# Reshaping a nanobody's interface with cytidine deaminase

The target is cytidine deaminase from *Ciona intestinalis*: MSIKYTTPEALIALAVEAKQRAYCPYSKFQVGAAVVVENGDVFTGCNVENACYPVGVCAERTAICKAVSEGHRKVEILALTSNADTMTYPCGLCRQTIREFGTEVTIYCASKDGSYETHDLNEMLPLSFGPESLGQ

The starting binder is a 117-residue nanobody: QVQLVESGGGLVQPGGSLRLSCAASRSNAGYIYDGWYRQAPGKERESVASHIADGSTRYADSVKGRFTISRDNAKNTVYLQMNSLKPEDTAVYYCTTLSREREEFSWGQGTQVTVSS

Structure prediction before any mutation:
Amino acid sequence: MSIKYTTPEALIALAVEAKQRAYCPYSKFQVGAAVVVENGDVFTGCNVENACYPVGVCAERTAICKAVSEGHRKVEILALTSNADTMTYPCGLCRQTIREFGTEVTIYCASKDGSYETHDLNEMLPLSFGPESLGQ
Amino acid sequence: QVQLVESGGGLVQPGGSLRLSCAASRSNAGYIYDGWYRQAPGKERESVASHIADGSTRYADSVKGRFTISRDNAKNTVYLQMNSLKPEDTAVYYCTTLSREREEFSWGQGTQVTVSS
Repeated sequence: MSIKYTTPEALIALAVEAKQRAYCPYSKFQVGAAVVVENGDVFTGCNVENACYPVGVCAERTAICKAVSEGHRKVEILALTSNADTMTYPCGLCRQTIREFGTEVTIYCASKDGSYETHDLNEMLPLSFGPESLGQ
Repeated sequence: QVQLVESGGGLVQPGGSLRLSCAASRSNAGYIYDGWYRQAPGKERESVASHIADGSTRYADSVKGRFTISRDNAKNTVYLQMNSLKPEDTAVYYCTTLSREREEFSWGQGTQVTVSS
């Protein structure tokens, strides 16, 4: 039985739990993410670094790949958190990854003290290239 | 399935204190999250306080410094200590918890807090 989305605070708590499992021996930068798909199911992910840095996978992409591997194609909400003292936002690569699976995606960016900001993907990646640009 | 029962509400004068309790019907092994929410008549339910298993807490700006969330694992009980209460704090207060044991995110039935002279 999968966990269902209810509140932003609960979703952030799932991202915090996922963060604890990050594989980040080089940077020590732990990131956790939780994504909500169209039926309300929640998938979590953490970053997985690689000694060859460009090979690494961010927490957001890890979570999205899990959801897609379970057959989902639409992301509605994403929560993100890290162990940094300042607010962590998705990198551009991860913003583009989210864009592939949703246009009206709500993003909660949470600091490690539990405070969070609410953002919209269109605000974070305006005028973006997406599936419709290729006739999808 | 975990059942949640809130208690400790009541009528209190402005400036007073109440301690809300939220008892779980069984052990909440794999605990991830506790939250207190409130809903005033005609308003949407809003987050008041939360506590994550890593020890971090979050409070709504309107209650910071006045309210404290805590957990007693031995009793499977979550608390909300509410001090310096104001009429604006009048609402039905709900607790909720989340655990890894595949329990659905559960709400209690709520407890009424009324702050009035």

All structures and outcomes here are computed, and none is measured. Numbering runs sequentially along each chain, with no antibody scheme, and residues belong to the binder unless marked as the target's.

The site centres on a helix spanning target E9 to R21, flanked by the target's N-terminal segment and a strand around target G114. The binder's I32, Y33, I52, L98 and F105 cover the helix's nonpolar face, while framework residues Y37 and S47 hydrogen-bond to target E9. This design is the first running best.

## The helix face

The first candidate changes Y to W at position 33, I to D at 52 and F to L at 105. Y33 touches target E9, A10 and A13, I52 touches target A13 and V16, and F105 touches target T6 and A10. Predicted affinity stays about level with the running best, which is retained. W33 keeps its partners, but D52 loses target A13, L105 loses target A10 and W107 leaves target T7. Gains elsewhere, including a salt bridge from D54 to target K19, may compensate.

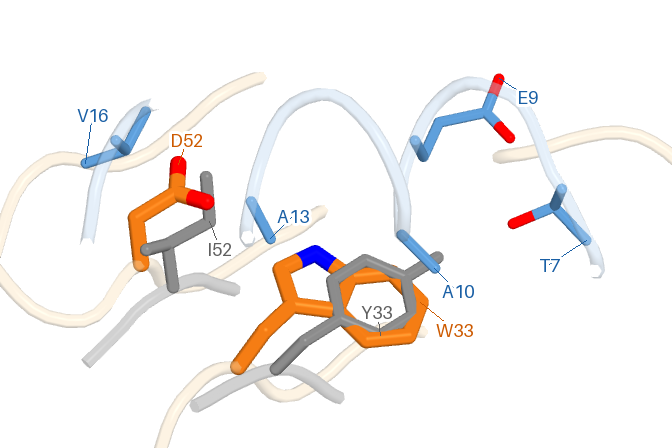
Y to W at 33 and I to D at 52 near target E9, A13 and V16, with old side chains gray, new ones orange and target residues blue. Each close-up shows one of several predicted models, with close polar atoms joined by dashes; the text follows the consensus of the predictions, so the two can differ.

Next comes I to V at position 52 alone, beside target A13 and V16. This variant's affinity is estimated to be lower than that of the running best. Valine reaches the same partners, so the contacts offer no clear explanation, though it may fill the space less snugly.

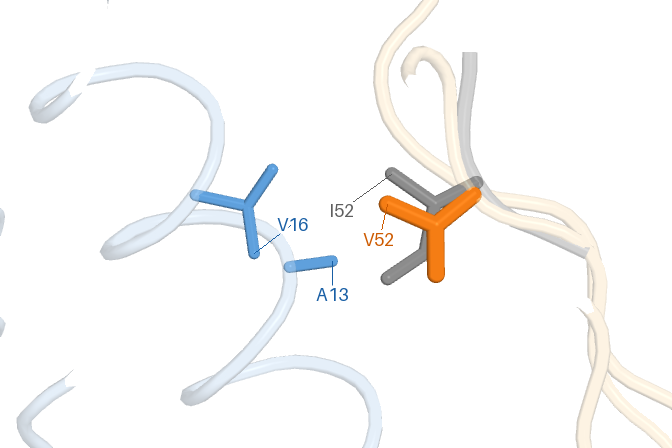
I to V at 52 beside target A13 and V16.

Another candidate pairs I to N at position 32 with R to Q at 100. I32 rests on target A13 and E17, while R100 forms a salt bridge with target E17, near the like-charged target R21. When these replacements enter the running best, predicted binding is greatly weakened. The binder can no longer be placed reliably. Losing a nonpolar contact, a charge pair or both could be responsible.

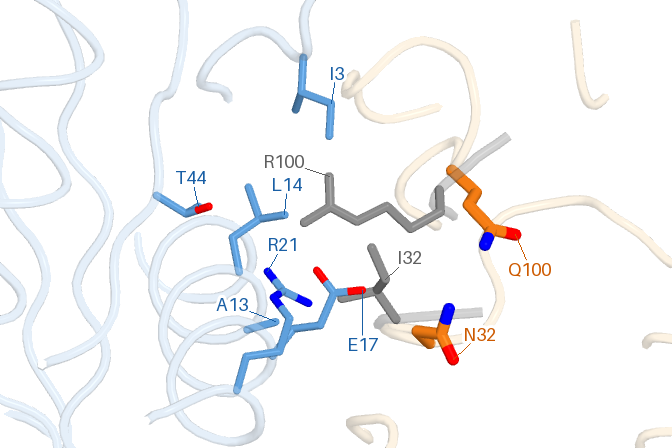
I to N at 32 and R to Q at 100, overlaid on the earlier pose near target A13, E17 and R21.

The following candidate changes A to S at position 29 and A to V at 53, where neither alanine contacts the target consistently. The pair seems to help predicted binding and joins the running best. S29 still has no steady partner, but V53 meets target E17, D54 reaches target V16 and R100 reaches target I3. Valine's added surface is a plausible cause, although neither replacement is tested alone.

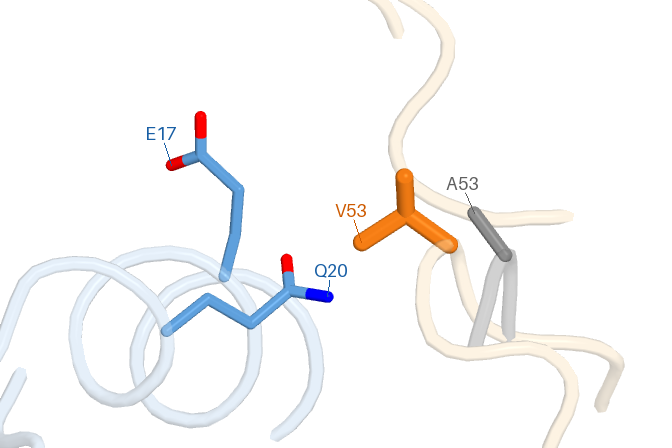
A to V at 53 beside target E17 and Q20.

## The flanks of the helix

One candidate combines D to L at position 54, R to T at 58 and R to W at 100. D54 touches target V16, R58 touches target G114, and R100 engages target I3 and E17. For this binder, the combination is computed to be roughly binding-neutral, and it is set aside. The binder shifts: W100 lies against target L14, E17 and R21, L54 meets target Q20, and S56 hydrogen-bonds to the backbone of target D113. T58 and V53 disengage, so gains and losses may cancel.

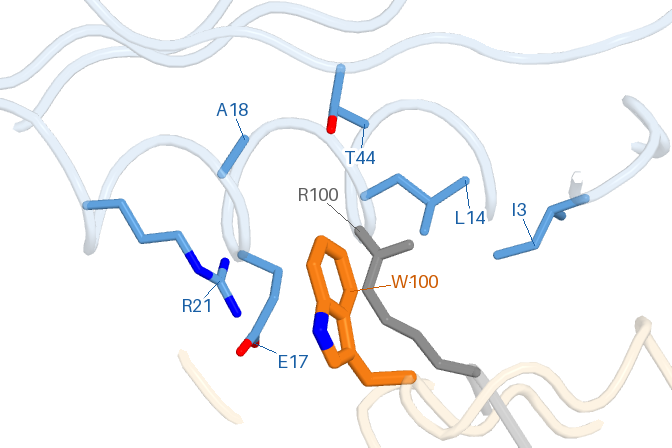
R to W at 100 beside target L14, E17 and R21.

Now consider V to G at position 53, R to I at 58 and E to T at 104. V53 touches target E17, R58 touches target G114, and E104 has no regular partner. The variant is predicted to bind much like the running best, which stays. G53 loses its contact and T104 remains free, while I58 touches target G114 and Y116. Nonpolar contact with the strand may offset the loss at the helix.

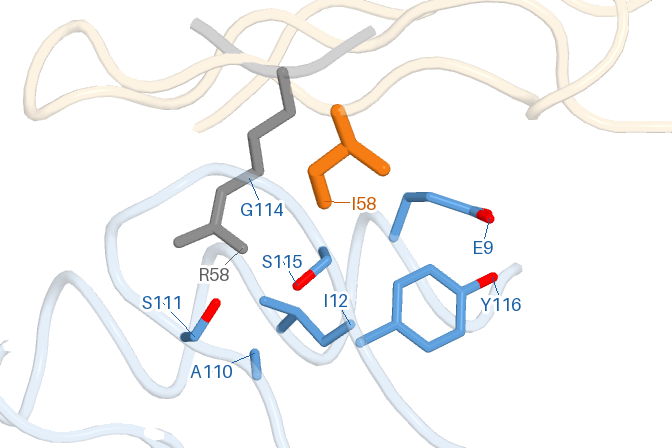
R to I at 58 near target I12, G114 and Y116.

The next replacements are S to K at position 50, V to W at 53 and L to D at 98. S50 grazes target E9, V53 meets target E17, and L98 rests on target L14. Predicted affinity falls sharply relative to the running best. No dependable bound arrangement emerges. A carboxylate beside the target's leucine could be costly, as could crowding by the larger side chains, but these effects cannot be separated.

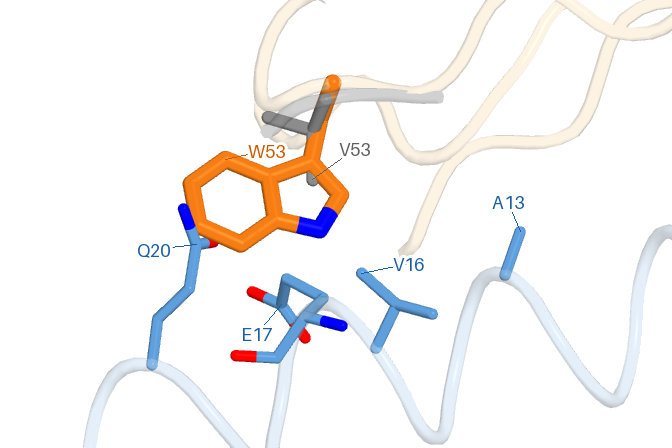
V to W at 53, overlaid on the earlier pose near target V16, E17 and Q20.

In CDR3, a candidate changes L to R at position 98 and R to S at 100. L98 covers target L14, and R100 engages target I3 and E17. Its affinity is estimated to be far lower than that of the running best. Its placement is uncertain, but giving up a nonpolar contact together with a salt bridge may leave the loop poorly anchored.

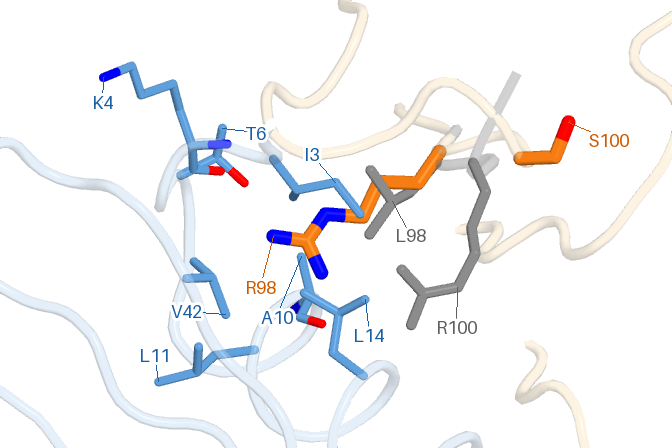
L to R at 98 and R to S at 100, overlaid on the earlier pose near target I3 and L14.

## Between helix and strand

A single replacement follows, R to L at position 58, where arginine lies against target G114. When it is introduced, modelled binding improves, and L58 joins the running best. Leucine touches target E9 as well as G114, and D54 gains a salt bridge to target K19. A compact nonpolar side chain probably suits this junction better than a long, charged one.

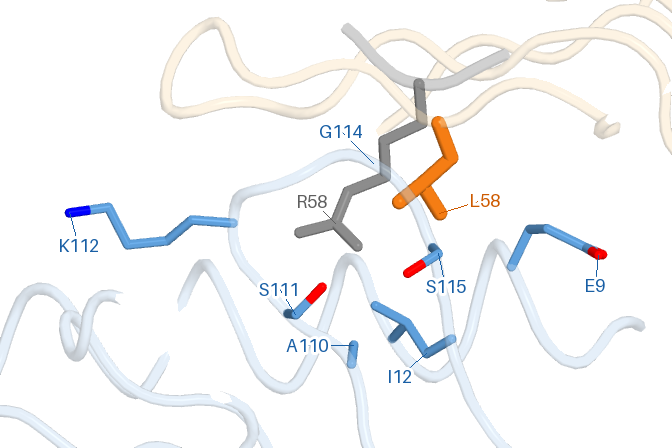
R to L at 58 among target E9, I12 and G114.

Then comes I to W at position 52, where isoleucine touches target A13 and V16. This seems to hurt predicted binding severely. Tryptophan keeps those partners and adds target I12 and G114, but Y37 and S47 no longer sit closely against target E9. The bulky ring may lever the framework away, so extra contact at one position can come at a cost elsewhere.

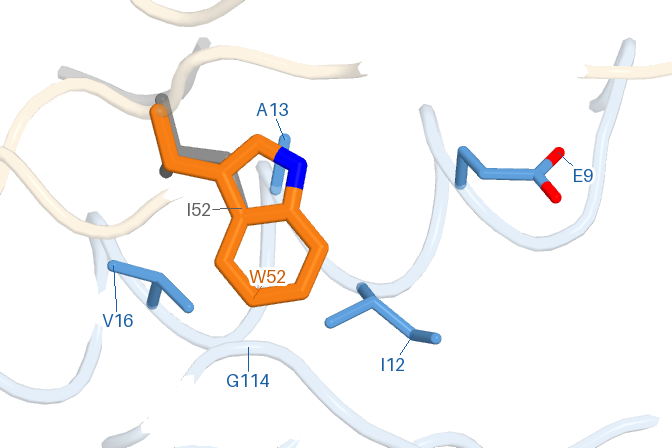
I to W at 52 among target I12, A13, V16 and G114.

## The N-terminal segment and the strand's edge

A further candidate changes I to L at position 52, Y to S at 59 and F to D at 105. I52 touches target A13 and V16, Y59 shares a backbone hydrogen bond with target G114, and F105 touches target T6 and A10. For this binder, the set is predicted to help binding, and all three enter the running best.

L52 keeps target A13 while V53 picks up target V16, and S59 preserves the backbone bond. D105 hydrogen-bonds to target T6, and E103 pairs backbone to backbone with target K4. These polar links may secure the N-terminal segment, though no single replacement can take the credit.

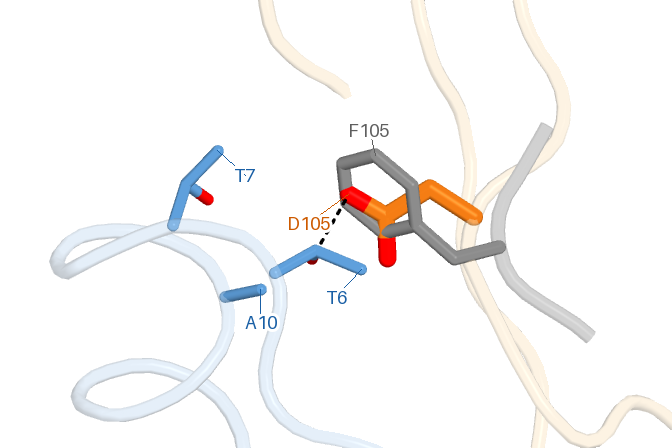
F to D at 105 beside target T6, T7 and A10.

The next candidate is S to I at position 56, where serine has no lasting contact. It is predicted to be a weaker binder than the running best. I56 reaches target K112, but S59 loses its backbone bond to target G114. The branched side chain may disturb how CDR2 lies along the strand.

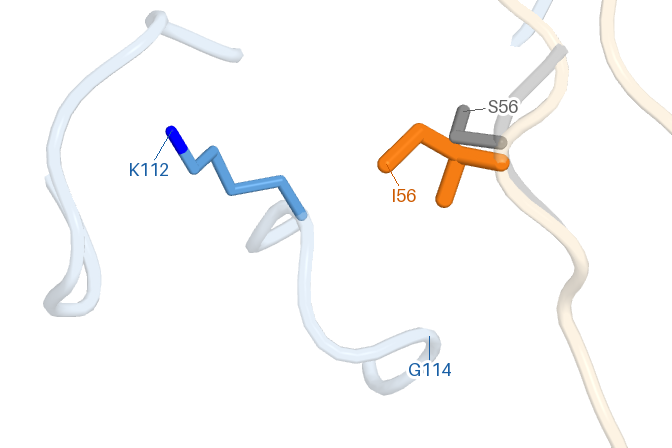
S to I at 56 near target K112 and G114.

Another joins S to I at position 56 with I to V at 32, where isoleucine now touches target A13, L14 and E17. Computed affinity falls relative to the running best. V32 no longer reaches target E17, I56 only brushes the target, and D54 parts from target V16 and K19. Since I56 is unfavorable by itself, valine's share is unclear.

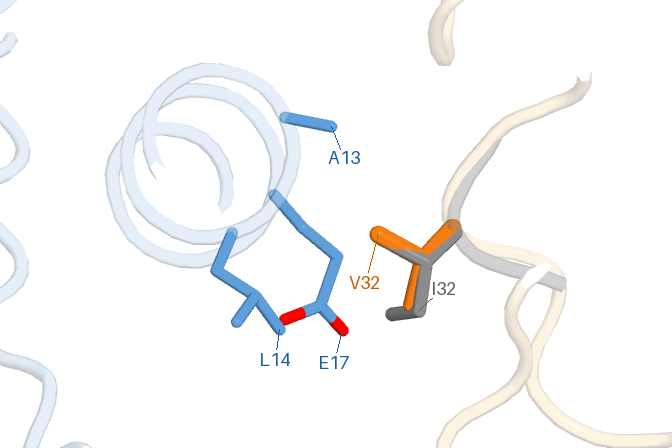
I to V at 32 beside target A13, L14 and E17.

S to I at position 56 is also combined with E to R at 104 and D to L at 105. E104 skims target T6, to which D105 hydrogen-bonds. Affinity is estimated to be far below that of the running best. L105 touches target T6 and A10 without the hydrogen bond, R104 finds no steady partner, and D54 again loses target V16 and K19. Removing the CDR3 acids may compound the cost of I56.

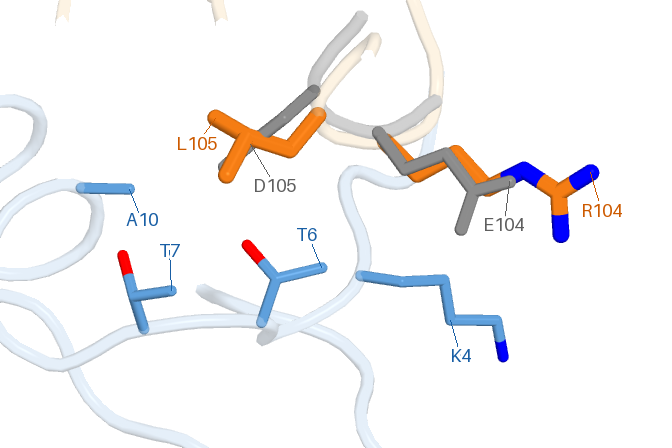
E to R at 104 and D to L at 105 near target K4, T6 and A10.

A candidate with only L to R at position 98 alters the residue covering target L14. When it is introduced into the running best, predicted binding is weakened. Arginine leaves target L14 and hydrogen-bonds to the backbone of target K4, apparently too little to repay the lost nonpolar contact.

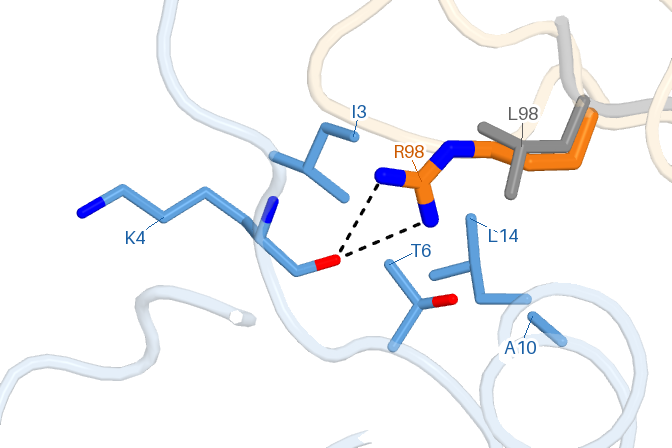
L to R at 98 near target K4 and L14.

## The whole interface

The overall best carries S29, L52, V53, L58, S59 and D105 and is predicted to bind far better than the start: QVQLVESGGGLVQPGGSLRLSCAASRSNSGYIYDGWYRQAPGKERESVASHLVDGSTLSADSVKGRFTISRDNAKNTVYLQMNSLKPEDTAVYYCTTLSREREEDSWGQGTQVTVSS

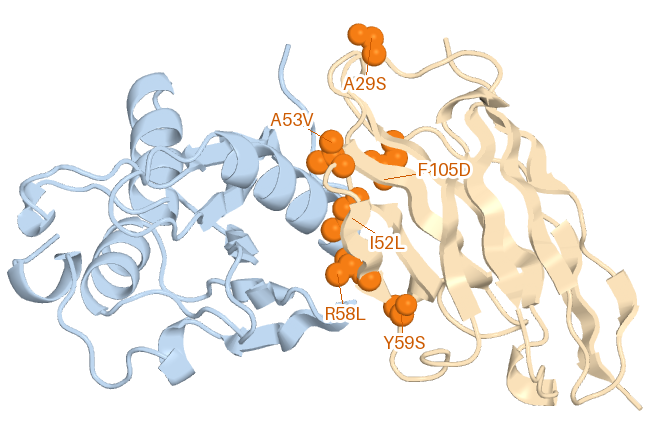
The final complex, with the target pale blue, the binder pale orange and side chains that differ from the start as orange spheres.

The predictions favor nonpolar cover for the target helix, supplied by I32, Y33, L52, V53 and L98, with leucine at 58 where helix meets strand. Single replacements give the clearest support at 52, 58 and 98.

Polar contacts surround this core. Y37 and S47, never varied, hydrogen-bond to target E9, and D105 to target T6. S59 and E103 make backbone bonds. D54 pairs with target K19 and R100 with target E17, although a candidate with leucine at 54 and tryptophan at 100 holds level.

The predictions argue against valine or tryptophan at 52, isoleucine at 56 and a charge at 98. Smaller polar residues at 100 also fare badly, though they appear only alongside other replacements. Overall, the predictions favor medium-sized nonpolar side chains that fit the helix while leaving the surrounding polar contacts in place.